# A minibinder for a Flammeovirga outer membrane barrel protein

An arginine on one of the target's strands sets a positive charge beside a tyrosine, at the edge of a largely nonpolar surface. The target is an outer membrane protein beta-barrel domain-containing protein from Flammeovirga, and the sequence shown may be one domain of it. The binder is a 67-residue minibinder with two helices. All structures and binding changes described here are computational predictions, not observations.

Target sequence: MKKLLFSVIFLISFYTTISAQTTKRFNYAKQPTGMTLGAYVGDESQFKVGVFSHYVYFSFSSNFASTDGNYTNADLTGGASIQDKGKYGITQYNLGPAIPLFNKEFYGIYIVPQGTYSRKFNILDDGTNKYKGDVVGEWGGAVDLMYVDHSGFTIQLGGSSVSGINIGAGYSF

Starting binder: SARRRLIAAIPHTAVIILMLKLMADNFQDDIDSGKGDDETKALVRFLRAERRRNKRKKRRMIRELLA

Here is the predicted structure of the unmutated complex.
């Protein structure tokens, strides 16, 4: 975890440095730079926002679950009054290369294998308040297909081992 | 033209700024609950610093657009 965390910090810093250097391109489908908005469709659907540049894709997704506070040992003493109704909060980070699969005159298709890290917490309910359970991290994988046409219009479709099927749209420039 | 590329690049940087905030807030929750270790604190400091860096980049792009 610790060495991997510093590697992720380095990659994020690298991406944010290079992504601001968008330049003139003849065909937006050949070296796509842009952004996407989308959703994972699953048990708890997530909104997804992503960016791509220099053949790297990076995205964040969450169901933005809110709670009234963290669950504590004092809360556990009333165990019969606290219910797990199967709801949870989730955030997921996704990172991977956008690999050219096809480059045609008017569009490009990219395969985007990704490493994923998700953070889940159960939502516990005592009838009055909702509490955040312990956050559990999970590594996973994803594969997306990304269509980018010559005008910059972008469509994304794929699946995550943790978060399920995703669909999105965006703009490349 | 360079003006059109700046118009597109500014929203792209704004999305990065948003994503860095969301990531930092997500890990800040661990720190607030007493479950964050030193690596978690370092990550949050990094994400916030990177967010500030990208906000400065966005301001420079806006100045170039308006010049």
């Amino acid at each position: 975890m610790k060495k991997l965390l510093f590697s992720v910090i380095f990659l994020i810093s690298f991406y944010t440095t290079i992504s601001a250097q968008t330049t003139k391109r003849f065909n937006y489908a050949k070296q796509p730079t842009g952004m996407t908005l989308g959703a994972y469709v699953g048990d708890e659907s997530q909104f997804k926002v992503g960016v791509f540049s220099h053949y790297v894709y990076f995205s964040f997704s969450s169901n933005f679950a809110s709670t009234d506070g963290n669950y504590t040992n004092a809360d556990l003493t009333g165990g019969a009054s606290i219910q797990d109704k199967g709801k949870y909060g989730i955030t997921q980070y996704n990172l991977g290369p956008a690999i050219p699969l096809f480059n045609k005159e008017f569009y490009g298709i990219y395969i985007v294998p990704q490493g994923t890290y998700s953070r889940k917490f159960n939502i516990l309910d005592d009838g009055t308040n909702k509490y955040k359970g312990d956050v559990v991290g999970e590594w996973g994988g994803a594969v997306d297909l990304m269509y980018v046409d010559h005008s910059g219009f972008t469509i994304q479709l794929g699946g995550s081992s943790v978060s399920g099927i995703n669909i999105g749209a965006g703009y490349s420039f | 033209s360079a003006r059109r590329r700046l118009i597109a690049a500014i929203p792209h940087t704004a999305v990065i700024i948003l994503m860095l905030k969301l990531m930092a807030d997500n890990f800040q929750d661990d720190i607030d609950s007493g479950k964050g270790d030193d690596e978690t604190k370092a990550l949050v400091r990094f994400l916030r610093a990177e967010r500030r860096r990208n906000k400065r980049k966005k301001r420079r792009m806006i100045r170039e657009l308006l010049a």

The binder's first helix lies along the target's strands, while its second meets the target's N-terminal helix. Every mutation is in the binder, and each mutant is made from, and compared with, the best design so far, called the current lead.

## Contacts with the strands and the N-terminal helix

The first mutant combines F27N and K57R. Binder F27 rests against the target's Y93 and R119, and binder K57 hydrogen-bonds to the backbone of target T16. After these mutations, the binder is predicted to hold the target far more loosely than the current lead does. No reliable bound arrangement emerges. Losing the aromatic ring is a plausible cause, but the two changes cannot be separated.

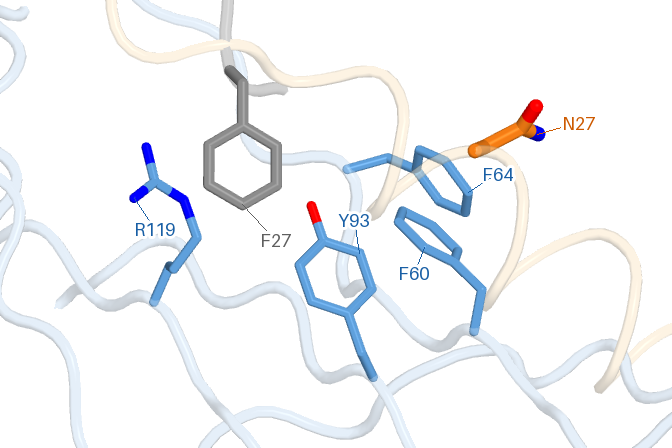
F27N, laid onto the earlier design's pose near target F60, F64, Y93 and R119, with the old side chain gray, the new one orange and target residues blue. Each close-up shows one of several predicted models, with close polar atoms joined by dashes; the text follows the consensus of the predictions, so the two can differ.

L43N replaces a second-helix leucine that lies against the target's L5 and I9. Introducing it is expected to lower binding. The mutant cannot be placed on the target with confidence, probably because a polar amide is a poor partner for these aliphatic side chains.

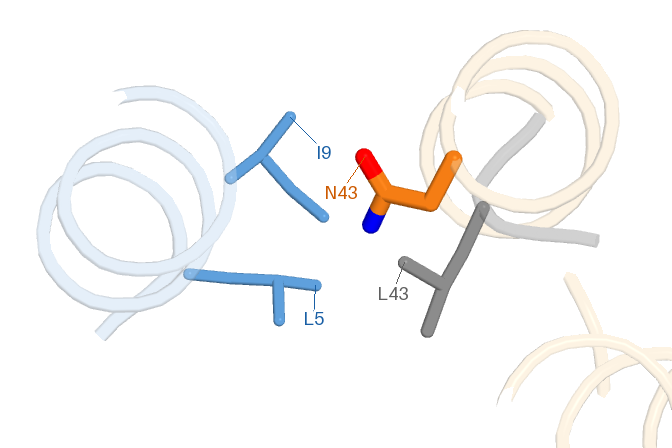
L43N beside target L5 and I9.

A8G removes a first-helix methyl group that touches the target's C-terminal F173. Its predicted status is improved affinity over the current lead. Glycine only grazes target M35 and F173, while binder M23 gains contact with target I12. Glycine usually costs helix stability, but here the missing side chain may let the helix settle more favorably. A8G is carried forward.

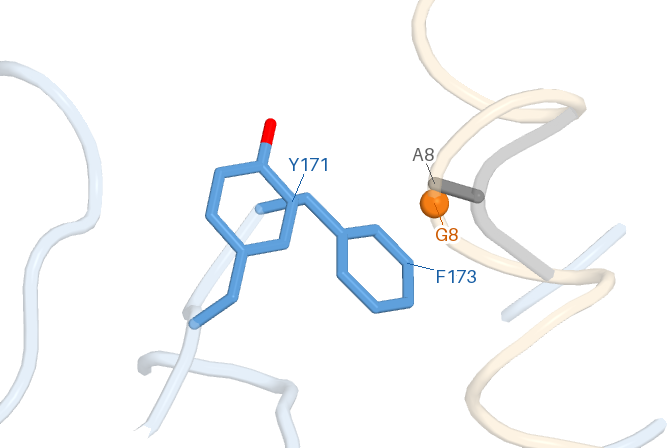
A8G with target Y171 and F173.

## The polar patch around target R119

N26D alters a first-helix asparagine that hydrogen-bonds to the target's T91, Y93 and R119. With this mutation, the modelled binder grips more tightly than the current lead. Aspartate keeps the hydrogen bond to Y93, sits against T91 and forms a salt bridge with R119. The likely benefit is a complementary charge on a side chain of nearly the same shape. N26D joins the lead.

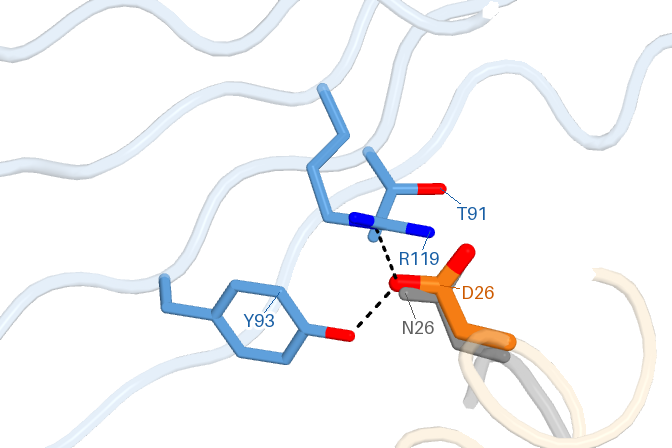
N26D among target T91, Y93 and R119.

## The first helix and its neighbors

H12Y and I16V come together. Binder H12 hydrogen-bonds to target Y15 and the G34 backbone, and also touches T33, M35, V51 and F173; binder I16 contacts target Y15 and V51. Introducing the pair is predicted to raise binding. The new tyrosine lies against target T16, G34, M35, V51 and F173, while the valine makes only faint contact. Binder L20 and M23 now reach target I9, and binder F27 reaches target M1, although the second helix loses some contacts. A larger ring beside a smaller neighbor may fit this surface better. Both mutations are kept, with neither credited alone.

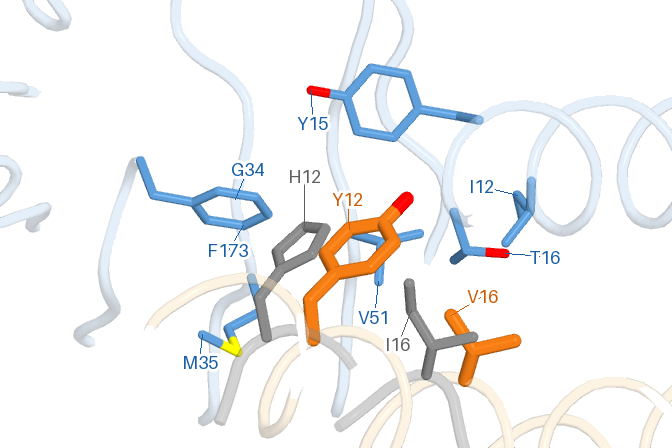
H12Y and I16V with target I12, Y15, T16, G34, M35, V51 and F173.

The next mutant carries R5K and E39A. Binder R5 touches target T23 and hydrogen-bonds to its backbone, and binder E39 lies against target K2. Computed affinity is diminished versus the current lead. The lysine merely brushes target Q21, K24 and F173, the alanine touches target M1, and binder Y12, L20 and F27 each give up packing. The lost backbone hydrogen bond or the removal of an acid near K2 could be responsible.

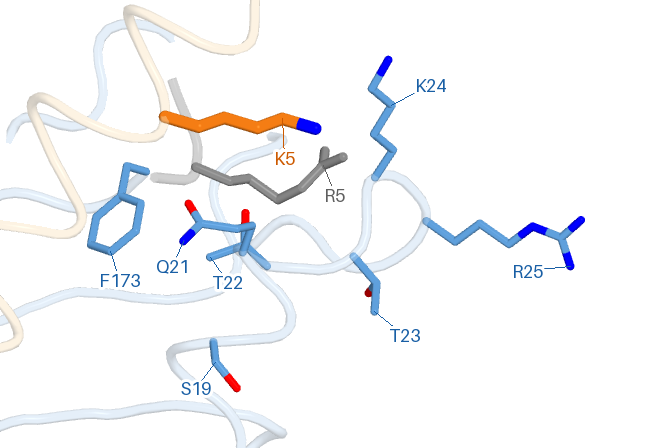
R5K near target Q21, T22, T23, K24 and F173.

## The acidic end of the first helix

D30Y replaces an aspartate that forms a salt bridge with target R119. After this mutation, the predicted hold is far looser than that of the current lead, and the model finds no dependable placement. Tyrosine both removes the charge and adds bulk, either of which could disturb the pairing.

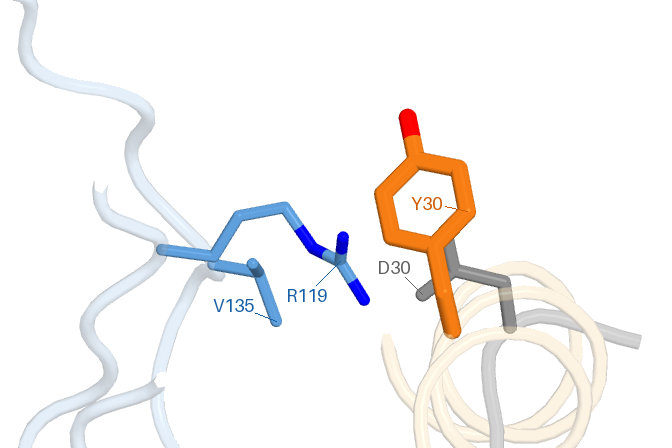
D30Y near target R119 and V135.

D30N changes the same salt-bridging aspartate, together with N54K at a second-helix residue that hydrogen-bonds to target S13. Introducing both is expected to lower binding sharply. Again the bound arrangement is uncertain. Asparagine preserves size but not charge, so the result is consistent with a need for an acid at position 30, though N54K may contribute.

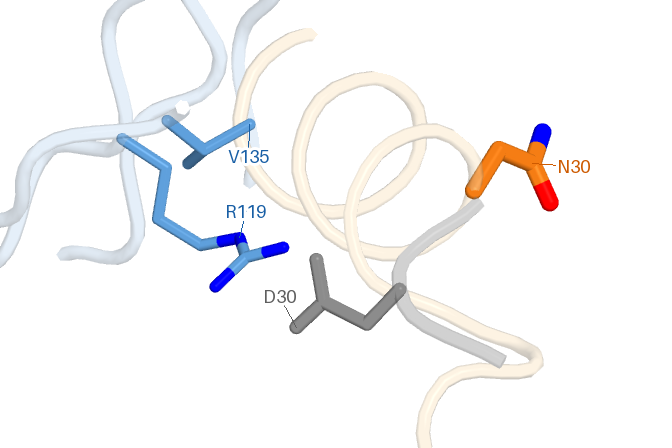
D30N, laid onto the earlier design's pose, near target R119 and V135.

## The surface around target M35 and F173

P11G and V15A shrink two first-helix residues. Binder P11 touches target M35, and binder V15 touches target M35 and V49. Predicted affinity is improved over the current lead. The glycine scarcely reaches M35, while the alanine stays against it. Elsewhere, binder R4, R5 and L18 gain packing with target Y171, T22 and F47, respectively, although a few contacts near the helix's other end lapse. Less bulk, or relief of a proline's distortion, may reseat the helix. Both mutations are carried forward.

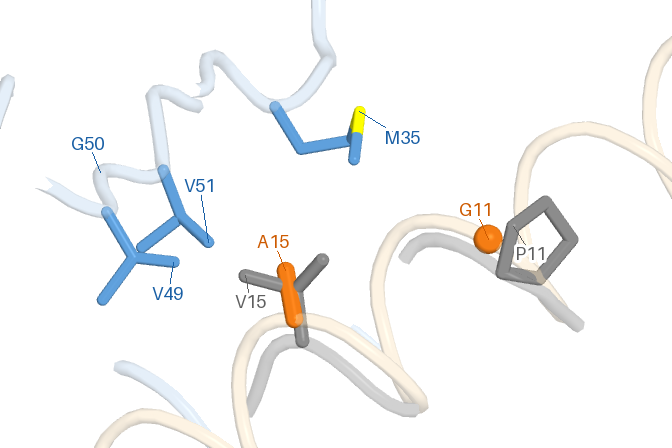
V15A and P11G with target M35, V49, G50 and V51.

G8A restores a methyl group where binder G8 lightly touches target Y171 and F173. The resulting binder is predicted to hold more loosely than the current lead. Alanine packs against both rings, but binder R4 loses its hydrogen bond and packing with target Y171, and binder R5 loses packing with target T22. Even a methyl group seems to displace these arginines, so added local contact need not help the interface overall.

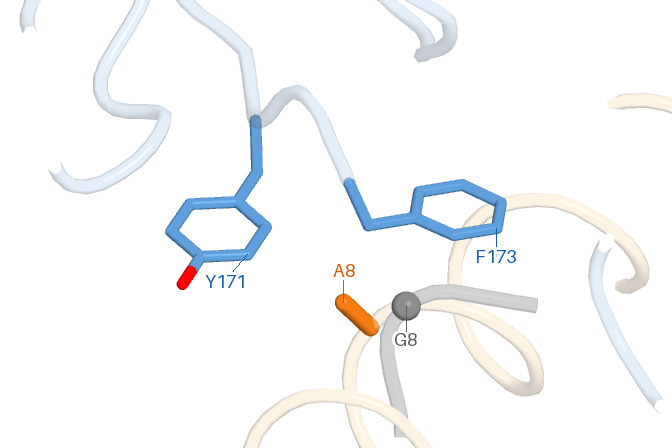
G8A beside target Y171 and F173.

## Packing along both helices

R5I is paired with F46A. Binder R5 lies against target T22 and hydrogen-bonds to its backbone, while binder F46 contacts F6 and I9 on the target's N-terminal helix. Introducing these mutations is predicted to lower binding greatly, and no trustworthy complex results. Isoleucine's side chain cannot hydrogen-bond, and alanine cannot cover the area of a phenyl ring; either loss could matter.

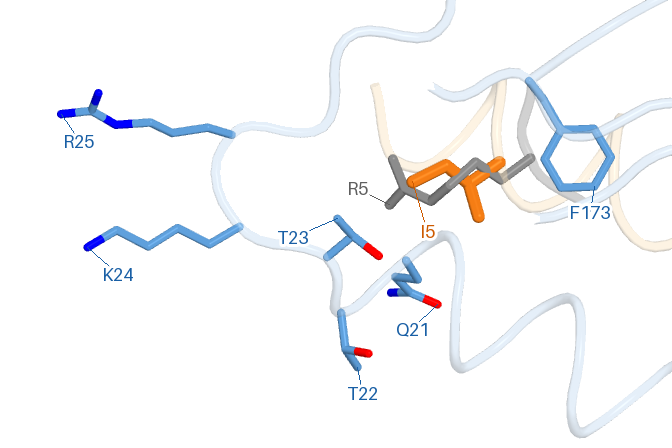
R5I near target Q21, T22, T23, K24 and F173.

L18M accompanies D30Y in the next mutant. Binder L18 touches target F47, and binder D30 now forms salt bridges with target R119 and K132. Modelled affinity is diminished versus the current lead. Methionine reaches target F47 and V49, but tyrosine only skims target R119 and V135, and binder R5 loses packing with target T22. The missing salt bridges fit the earlier results at position 30. The drop is smaller than for D30Y alone, but the lead has also changed, so L18M cannot be said to compensate.

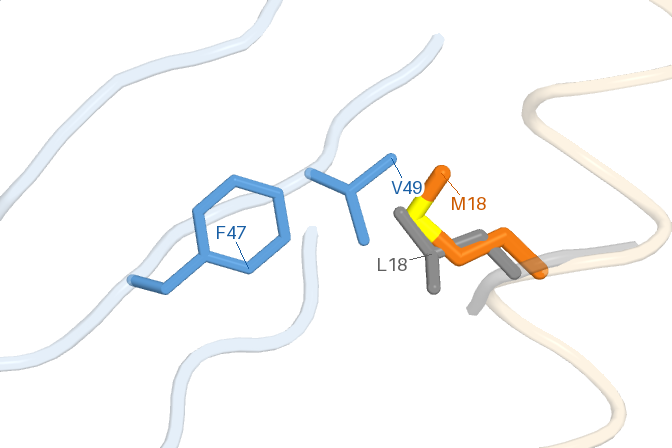
L18M with target F47 and V49.

M23L and D26E are both conservative changes. Binder M23 spans the target's helix and strands, touching L5, I9, F58, F60 and Y93. Binder D26 hydrogen-bonds to target S66, T91 and Y93 and pairs with R119. After both mutations, the computed hold is far looser than that of the current lead. Leucine retains only I9 and Y93. Glutamate keeps T91 and the salt bridge but loses the hydrogen bonds to S66 and Y93, and binder A9, L18 and F27 also lose packing. Shape and reach appear to matter even when chemical class is preserved, though neither mutation is isolated.

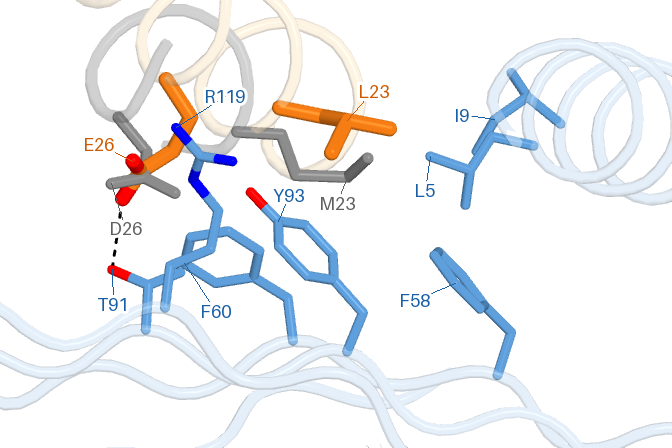
D26E and M23L with target L5, I9, F58, F60, T91, Y93 and R119.

## The margins of the interface

One mutant combines R4K and A42Q. Binder R4 packs and hydrogen-bonds with target Y171 and also bonds to the backbones of target S151 and S172; binder A42 hardly touches target F6. Introducing the pair is expected to leave binding about intact. Lysine makes only slight contact with Y171, glutamine remains marginal at F6, and binder R5 loses packing with target T22. The contacts do not explain why these losses cost so little. The lead is unchanged.

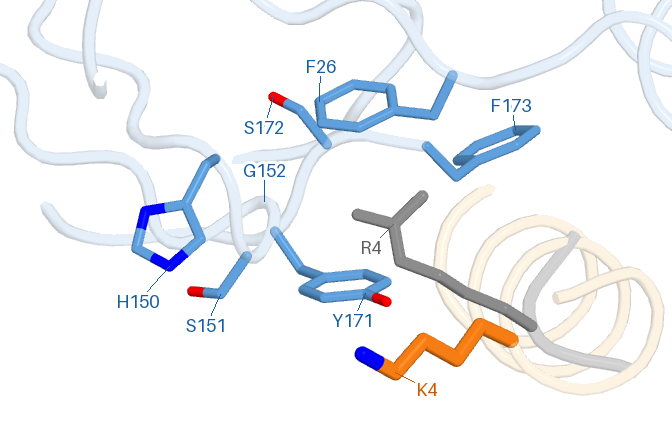
R4K near target S151, G152, Y171, S172 and F173.

K57D reverses the charge of a second-helix lysine that hydrogen-bonds to the backbone of target S13. Predicted affinity is essentially retained from the current lead. Aspartate bonds to target T17 instead, and binder T13 and R53 gain contact with target T16 and S13, respectively. One peripheral polar contact seems to substitute for another, and the mutation is not adopted.

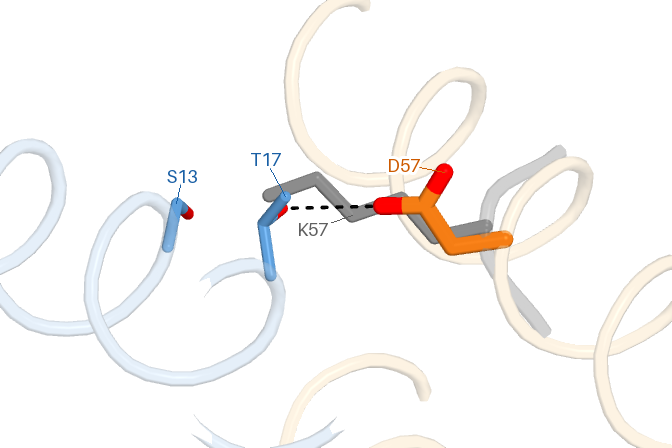
K57D with target S13 and T17.

M61D lies near the end of the second helix, where binder M61 now has no persistent target contact. With this mutation, the binder is predicted to hold about as tightly as the current lead does. Aspartate makes no lasting contact either, which probably explains the indifference. The lead keeps methionine.

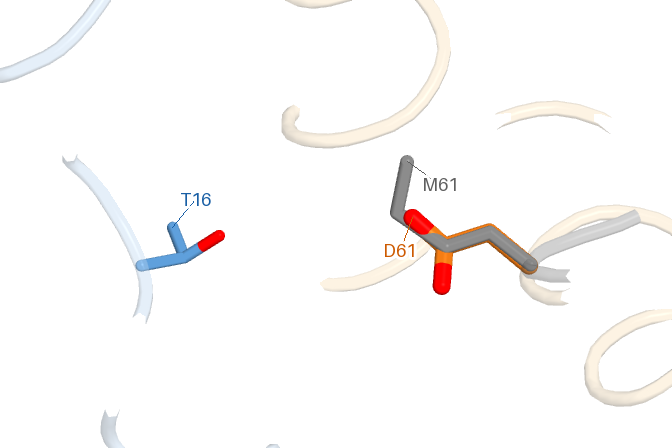
M61D near target T16.

## Acids facing target R119 and K2

D26W and E39D are made together. Binder D26 links target S66, T91, Y93 and R119, and binder E39 touches target K2. Introducing both is predicted to lower binding severely, leaving no credible bound structure. A bulky, neutral tryptophan seems ill suited to the compact polar site, although the shorter acid at position 39 may share responsibility.

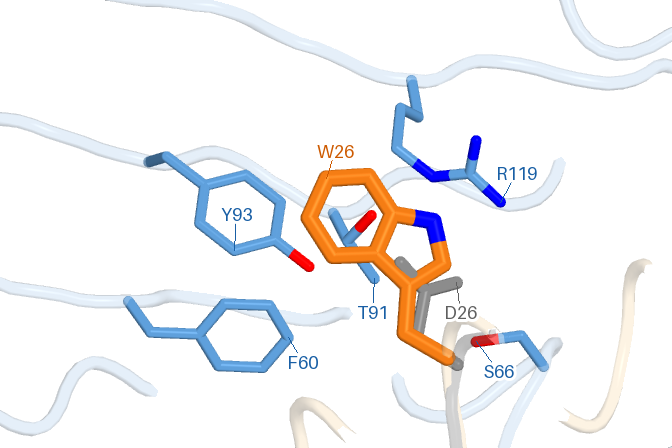
D26W, laid onto the earlier design's pose, with target F60, S66, T91, Y93 and R119.

## Where the first helix crosses the strands

A15Y puts a large ring where binder A15 touches target M35. Computed affinity is diminished versus the current lead. The tyrosine contacts target M35, V49 and V51, and binder K57 gains a hydrogen bond to target T17. However, binder A9 loses target F173 and binder L18 loses target F47. The ring may prop the helix away from the strands, in keeping with the earlier gain when positions 11 and 15 both became smaller.

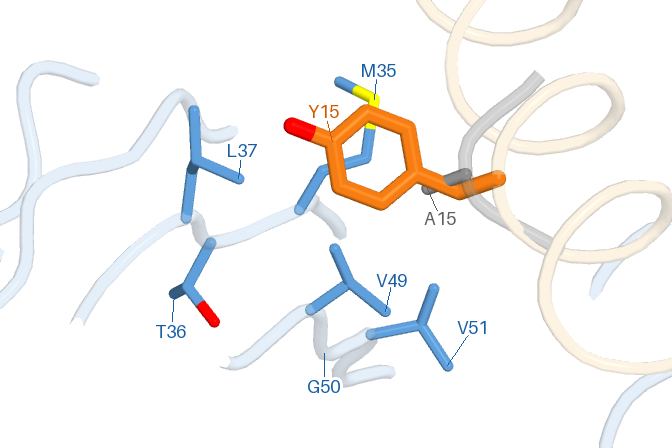
A15Y with target M35, L37, V49 and V51.

G8V adds a branched side chain where binder G8 just grazes target Y171 and F173. After this mutation, the predicted hold is looser than that of the current lead. Valine packs against both rings, and binder Y12, D26 and F27 gain contacts. As with alanine, however, binder R4 loses target Y171 and binder R5 loses packing with target T22. Both results suggest that a side chain here interferes with the seating of the helix.

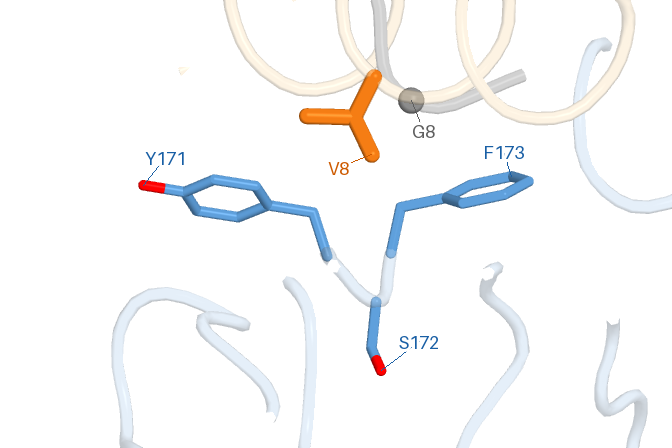
G8V beside target Y171, S172 and F173.

## What the target asks of a binder

The best design carries A8G, P11G, H12Y, V15A, I16V and N26D. It is predicted to bind far better than the starting design, and its interface is modelled with confidence.

Final binder: SARRRLIGAIGYTAAVILMLKLMADDFQDDIDSGKGDDETKALVRFLRAERRRNKRKKRRMIRELLA

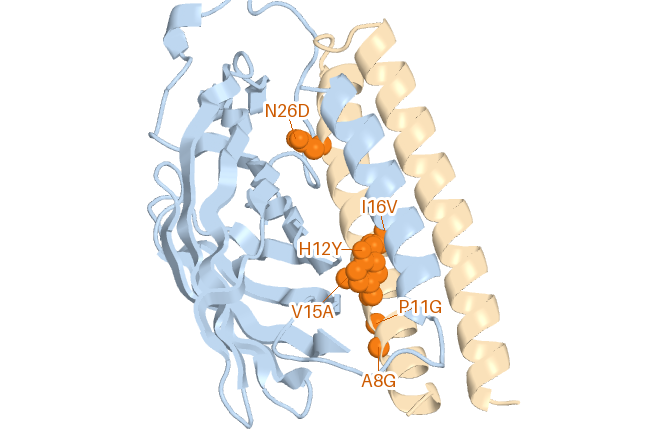
The final complex, with the target pale blue, the binder pale orange and side chains that differ from the start as orange spheres.

The predictions favor short acids at binder positions 26 and 30. D26 combines a salt bridge to target R119 with hydrogen bonds to S66, T91 and Y93, and D30 pairs with target R119 and K132. Every mutant that replaces either aspartate fares worse.

They also favor nonpolar packing against the target's N-terminal helix and neighboring strands. Binder L43 contacts target L5 and F6, and has direct support from a single mutation. Flexible M23 and aromatic F27 and F46 fill out this region, though the evidence for each comes from paired mutations. The same caution applies to binder Y12 over target V51 and F173, and to binder R5 at target T22.

Where the first helix crosses target M35, Y171 and F173, the predictions favor little bulk: glycine at binder position 8, alanine at 15 and, less certainly, glycine at 11. Binder positions 57 and 61 each tolerate an acid. The changes to avoid are neutralizing the acids facing R119, putting polar groups into the nonpolar packing, and enlarging the small residues that lie against the strands.